# Design review: a minibinder against a Eubacteriales DUF4313 protein

The target was a DUF4313 domain-containing protein from Eubacteriales.

Target sequence: MNEKNNETRNERKTLPFSWEYGQEEITLKVSSYAYGNGLAILMYRQEEGELELFDDLTVNLPGGYGLEPQEAFISGDFTKDKLAFIEKNRLGNRLPGQARSGFATYTPVAFDLSRLAQYDREGVEEFCRQWGLDVPKEPEKDQGKLTGKKKRERER

Starting binder: MSIEDLSPEFREIIEKVRPDVEKAVEAGLSQEEIAFVIDQGFRQGISTVAKSGEEWVKLMQEYREFQQVVYIPLGFEEVLKILLQ

Predicted complex (target, then binder):
Amino acid sequence: MNEKNNETRNERKTLPFSWEYGQEEITLKVSSYAYGNGLAILMYRQEEGELELFDDLTVNLPGGYGLEPQEAFISGDFTKDKLAFIEKNRLGNRLPGQARSGFATYTPVAFDLSRLAQYDREGVEEFCRQWGLDVPKEPEKDQGKLTGKKKRERER
Amino acid sequence: MSIEDLSPEFREIIEKVRPDVEKAVEAGLSQEEIAFVIDQGFRQGISTVAKSGEEWVKLMQEYREFQQVVYIPLGFEEVLKILLQ
């Protein structure tokens, strides 16, 4: 299986992020904020064969805003580029309204957890368990050819 | 960690952040609100000081190191002491 198939078993897919200073190939990581357990999405880039944290996609605003678990505010730096990135890659949908904090306003997005799981399944699974949400199913492949339970074994 | 361990650029950013933090404290904002003012201040300061994408990444890494070495282990009050000196 390994030698013939260069599938995504090399961890996570990347996504192109265009910003003021150029373009980065981003690996997403899904987590939760310590305060409030809200959805946290981090952007990593590959440098010399290692992942390094590039930026936060989301931000944890002070106070309560009544967000659903899959909703989060987009960070204040490079917000236009980040919203375009979200839209282009179908990671979520911009919600109406804005939150004000200090001298800035922040845009809420309802993220698609199933879509995010395509880029960080482990992170999304943990987030869903923390919130008691149904874990998004892996995209179903044709399983009619495999015998018995082996097709359903972990790992593949 | 002492201020002497920070780069000159990072110390300049601290000086830019200080007035907003002072204002937030004087206004009686909550710890959570002041922490957010601090974070926004650093991100804005870094964007102002950086002259390239490389420099922006480097300063953000220094800010993250500051969070790991000072903010997380020593807590909010020690961060305030550092910023408001």
């Amino acid at each position: 299986m390994n030698e013939k198939n260069n599938e995504t078993r090399n961890e996570r897919k990347t996504l192109p992020f265009s910003w003021e200073y150029g373009q980065e190939e981003i690996t997403l990581k899904v987590s939760s904020y310590a305060y409030g357990n809200g959805l946290a999405i981090l952007m990593y880039r590959q440098e010399e064969g290692e992942l390094e944290l590039f930026d936060d996609l989301t931000v944890n605003l002070p106070g309560g805003y009544g967000l659903e678990p899959q909703e989060a505010f987009i960070s204040g730096d490079f917000t236009k580029d980040k919203l375009a990135f979200i839209e282009k890659n179908r990671l979520g949908n911009r919600l109406p309204g804005q939150a004000r904090s200090g001298f800035a306003t922040y845009t809420p997005v309802a993220f698609d957890l199933s879509r995010l799981a395509q880029y960080d399944r482990e992170g999304v699974e943990e987030f869903c368990r923390q919130w008691g949400l149904d874990v998004p199913k892996e995209p179903e492949k044709d399983q009619g050819k495999l015998t018995g339970k082996k097709k359903r074994e972990r790992e593949r | 960690m002492s201020i002497e361990d920070l780069s000159p650029e990072f110390r300049e950013i601290i000086e830019k952040v200080r007035p907003d933090v002072e204002k937030a404290v004087e206004a009686g904002l909550s710890q959570e609100e002041i922490a957010f003012v601090i974070d926004q201040g650093f991100r804005q300061g870094i964007s102002t000081v950086a002259k390239s994408g490389e420099e922006w990444v480097k300063l953000m890494q220094e800010y993250r190191e500051f969070q790991q070495v000072v903010y997380i282990p020593l807590g909010f009050e020690e961060v305030l002491k550092i910023l408001l000196q």

Nothing was measured in a laboratory: the structures and the effect of each change were all computational predictions.

## Helix 3 and the target's Glu52–Asp56 stretch

Step 1 made the substitution W56Q in binder helix 3, and predicted affinity fell below that of the starting design, the initial reference. Binder Trp56 had rested against target Trp19, Phe54, Asp55 and Phe78; glutamine kept only Trp19 and Phe78. A polar amide probably suited this largely aromatic patch poorly.

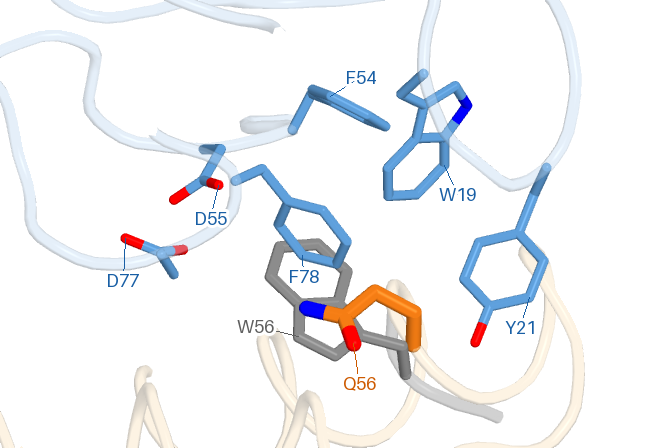
W56Q beside target Trp19, Phe54, Asp55 and Phe78, with the old side chain gray, the new one orange and target residues blue. Only one of the repeated predictions is pictured each time, with dashes for its possible hydrogen bonds; the text goes by what most predictions agree on, which may be fewer bonds.

Step 2, Q61H+R64V in the same helix, lowered predicted affinity. Binder Gln61 had hydrogen-bonded to target Glu52, and binder Arg64 to the backbone of target Leu53 and Phe54. Histidine only grazed this strand, and valine made no lasting contact. The lost hydrogen bonds were a plausible cause, though neither substitution was tested alone.

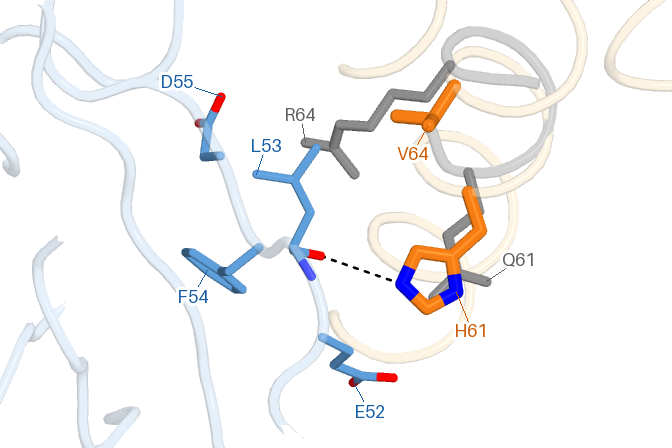
Q61H+R64V along target Glu52, Leu53, Phe54 and Asp55.

With M60D in helix 3, step 3 saw predicted affinity fall sharply. Binder Met60 had only brushed target Asp55, yet the variant could not be placed reliably on the target. A carboxylate near Asp55 may have been repelled, or aspartate may have destabilized the helix.

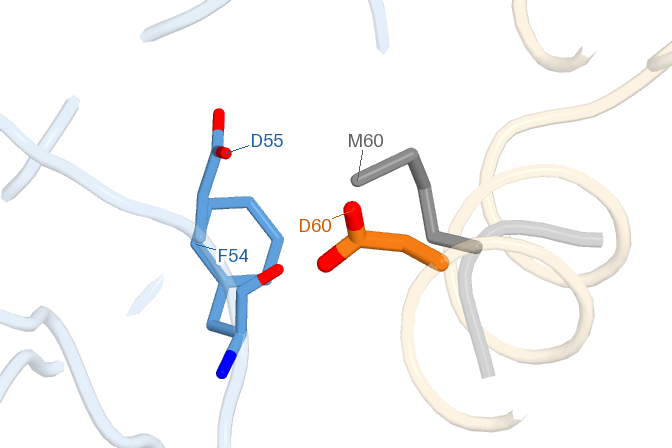
M60D near target Phe54 and Asp55.

Step 4 introduced R43N in helix 2, and predicted affinity dropped. Binder Arg43 had formed salt bridges with target Asp55 and Asp56, whereas asparagine merely skimmed target Asp77. The short, neutral amide seemed unable to engage this acidic cluster.

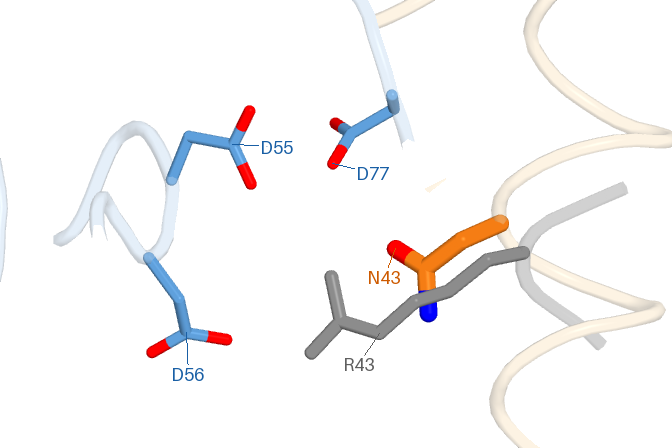
R43N facing target Asp55, Asp56 and Asp77.

Step 5 paired a loop and a helix 3 substitution, S52M+V57W, and predicted affinity fell steeply. Binder Ser52 had lightly touched target Tyr21, while binder Val57 lay against target Arg45 and Phe54. The variant had no dependable pose, so crowding by tryptophan was only one possibility. The starting design remained the reference.

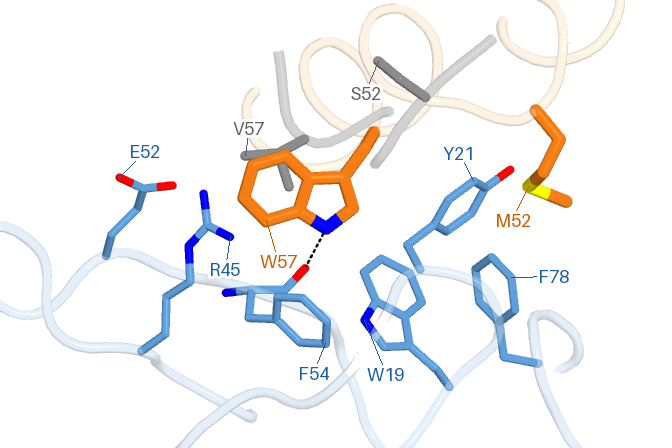
S52M+V57W with target residues including Tyr21, Arg45 and Phe54.

## Around target Asp77 and Phe78

In step 6, S47E in helix 2 raised predicted affinity, and the variant became the reference. Binder Ser47 had made no stable contact. Glutamate lay against target Asp77 and Phe78 and hydrogen-bonded to the Phe78 backbone; its reach apparently outweighed the cost of approaching another acid. Elsewhere, binder Gln40 switched its hydrogen bond from target Tyr106 to the backbone of target Gly76.

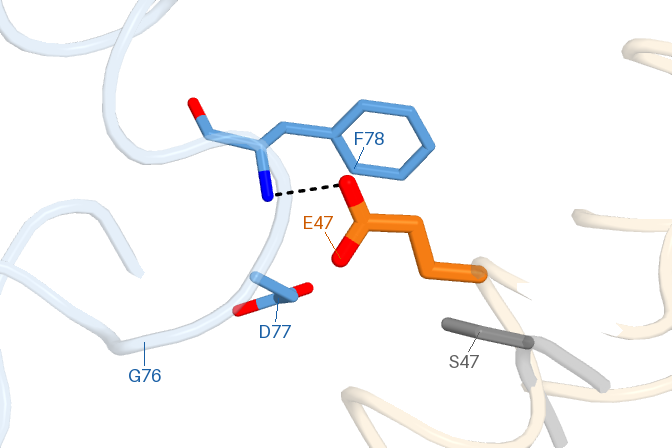
S47E beside target Gly76, Asp77 and Phe78.

Step 7, R43Y+W56M across helices 2 and 3, brought a large fall in predicted affinity. It removed both the binder's charged partner for target Asp55 and Asp56 and its ring in the aromatic patch. With no trustworthy pose and neither substitution isolated, the loss could not be assigned to either one.

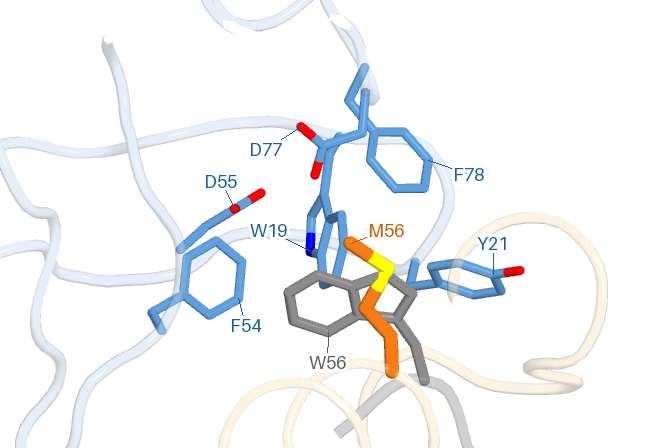
W56M among target Trp19, Tyr21, Phe54 and Phe78.

Step 8 combined the reversion at position 47 with a helix 3 change, E47S+R64D, and predicted affinity dropped sharply. Serine still touched target Phe78 but lost the backbone hydrogen bond and the contact with target Asp77. Binder Asp64 lost hold of target Leu53 and Phe54. Given step 6, the reversion probably accounted for part of the fall.

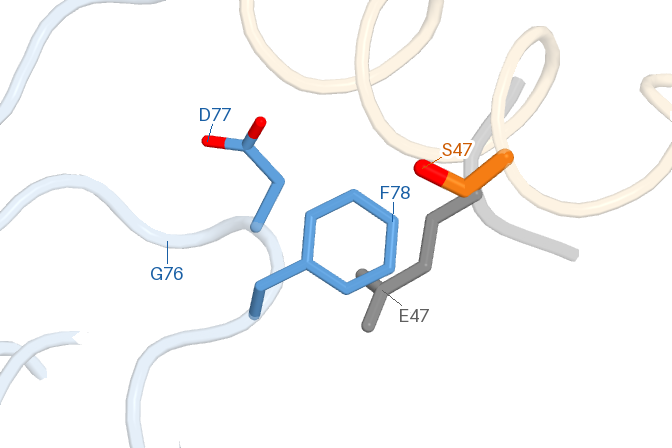
E47S next to target Gly76, Asp77 and Phe78.

## The flanks: target Pro62, Leu53 and Phe103

Step 9 tried E32D in helix 2, leaving predicted affinity essentially unchanged, and was not carried forward. Binder Glu32 had leaned on target Pro62, while the shorter aspartate only grazed target Tyr35 and Pro62. That contact appeared to contribute little.

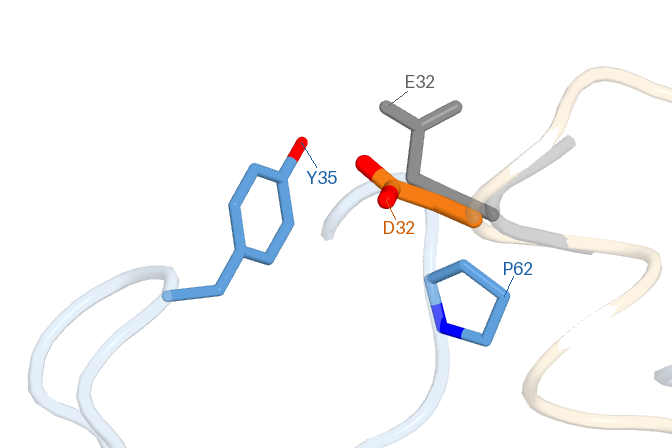
E32D near target Tyr35 and Pro62.

After S52T+R64D in step 10, predicted affinity declined. In the binder loop, threonine skimmed target Tyr21 just as serine had. The clearer change was at binder position 64, where aspartate lost the hydrogen bonds to the target strand. A carboxylate cannot donate to backbone carbonyls as arginine can, making R64D the likelier cause, though it was not isolated.

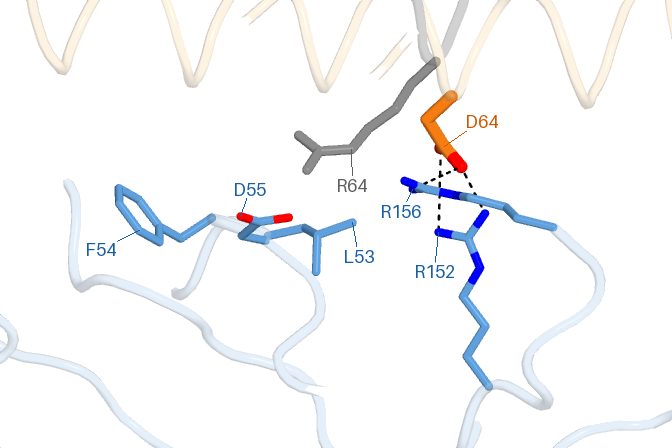
R64D with target residues including Leu53, Phe54 and Asp55.

Step 11 placed D20L+A24F in helix 1, and predicted affinity fell. Binder Asp20 had rested on target Phe103, with binder Ala24 just within reach of it. Neither replacement made steady contact, and binder Lys23 also lost that ring. Larger hydrophobic side chains may have disturbed how the helix sat beside it.

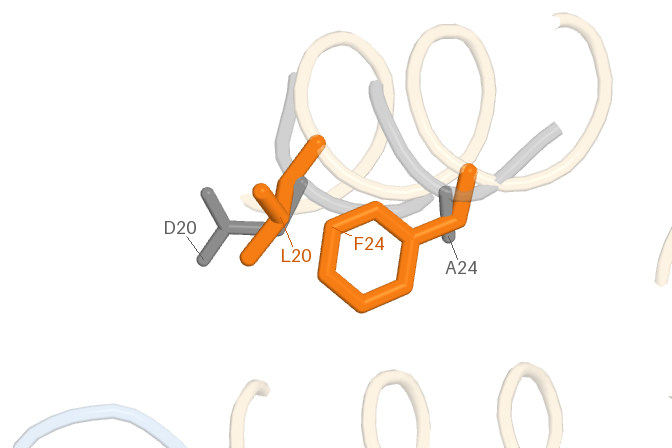
D20L+A24F, with the old binder laid onto the new pose and no target residue near enough to be drawn.

Step 12, Q44E+R64D in helices 2 and 3, reduced predicted affinity. Binder Gln44's contact with target Gly76 became marginal with glutamate, and binder Asp64 again failed to engage the strand. Added negative charge probably suited this acidic surface poorly, although the two effects were not separated. The reference still carried only S47E.

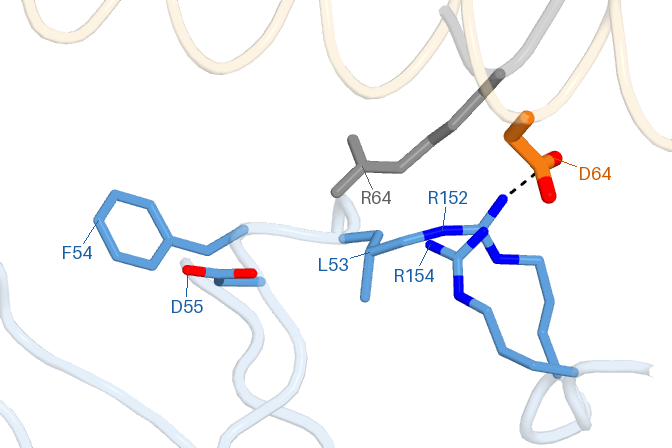
R64D shown with target Leu53, Phe54, Asp55, Arg152 and Arg154.

## The acidic cluster and the aromatic patch

Step 13 made R43H+W56F in helices 2 and 3; predicted affinity rose, and both substitutions entered the reference. Binder His43 replaced the salt bridges with a hydrogen bond to target Asp56 and stayed against target Asp77. Binder Phe56 kept all of tryptophan's partners, and binder Glu54 gained a salt bridge to target Arg45.

The more compact pair may have seated better, but neither could be credited alone. Binder Arg64 lost its hydrogen bonds to the target backbone here, suggesting that they were not indispensable.

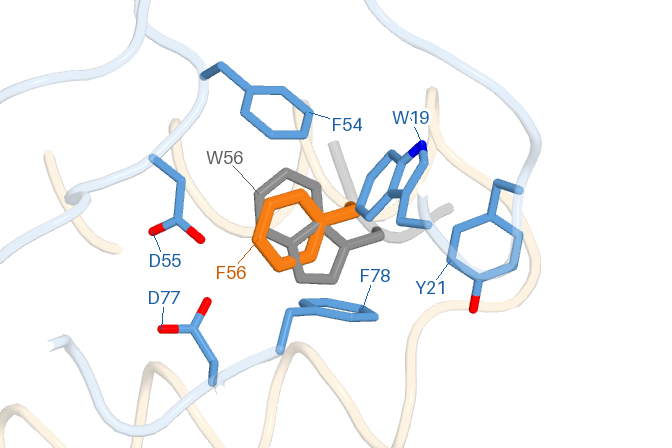
W56F amid target Trp19, Phe54, Asp55 and Phe78.

With K16L+F56V in step 14, predicted affinity climbed, and the pair was carried forward. Binder position 16, in helix 1, had no stable target contact before or after. Binder Val56 kept target Trp19 and Phe78, gave up Phe54 and Asp55, and gained Tyr21, while binder Arg64 regained a hydrogen bond to the backbone of target Leu53. The aromatic patch thus seemed not to require a ring, although an indirect benefit from leucine could not be excluded.

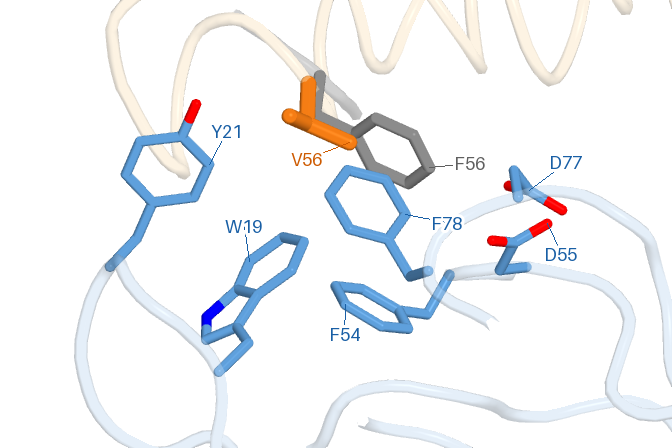
F56V beside target Trp19, Tyr21, Phe54 and Phe78.

Step 15 put E33I+E47Y into helix 2, and predicted affinity fell far below the reference. Binder Glu33 had lain against target Pro62, and binder Glu47 had held the backbone of target Phe78. No reliable pose emerged. Losing the latter glutamate was a cause consistent with steps 6 and 8, but E33I may also have contributed.

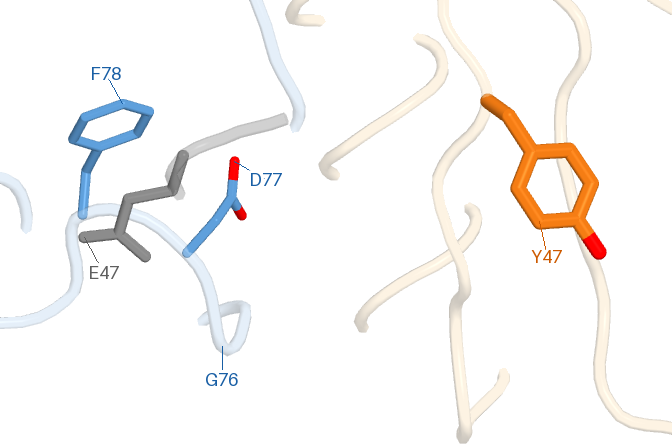
E47Y near target Gly76, Asp77 and Phe78, with the variant laid onto the earlier design's pose.

## The interface as a whole

The best design came from step 14. It carried K16L+R43H+S47E+W56V relative to the start, with much higher predicted affinity and a confidently modelled interface.

Final binder: MSIEDLSPEFREIIELVRPDVEKAVEAGLSQEEIAFVIDQGFHQGIETVAKSGEEVVKLMQEYREFQQVVYIPLGFEEVLKILLQ

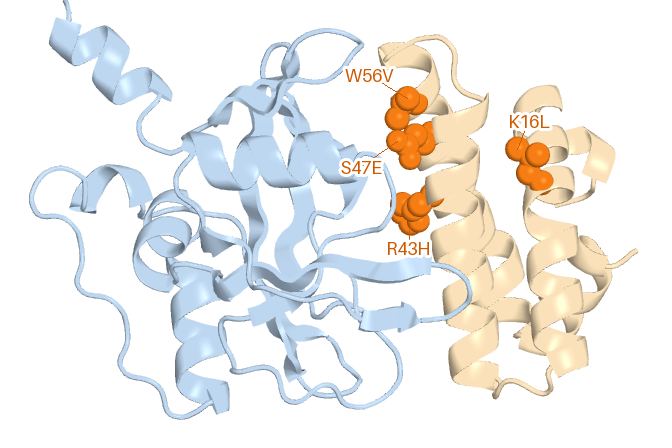
The final complex, with the target pale blue, the binder pale orange and side chains that differ from the start as orange spheres.

The predictions favored glutamate at binder position 47, reaching the backbone of target Phe78; this was the only gain traced to a single substitution. At binder position 56 they favored a hydrophobic side chain against target Trp19 and Phe78, with phenylalanine and then valine appearing in improved pairs. At binder position 43 they favored a hydrogen-bond donor able to engage target Asp56, as histidine and arginine did. Keeping binder Arg64 beside target Leu53 and Phe54 was also favored, although it was only ever replaced in pairs.

Binder Phe36, against target Val59–Pro62, Ser101 and Tyr106, and binder Gln40, at target Val59, Gly76 and Tyr106, carried much of the remaining modelled interface but were never varied.

On the binder, the predictions disfavored glutamine at 56, asparagine at 43, the bulkier D20L+A24F pair and especially aspartate at 60. They also weighed heavily against S52M+V57W, R43Y+W56M and both pairs that removed binder Glu47.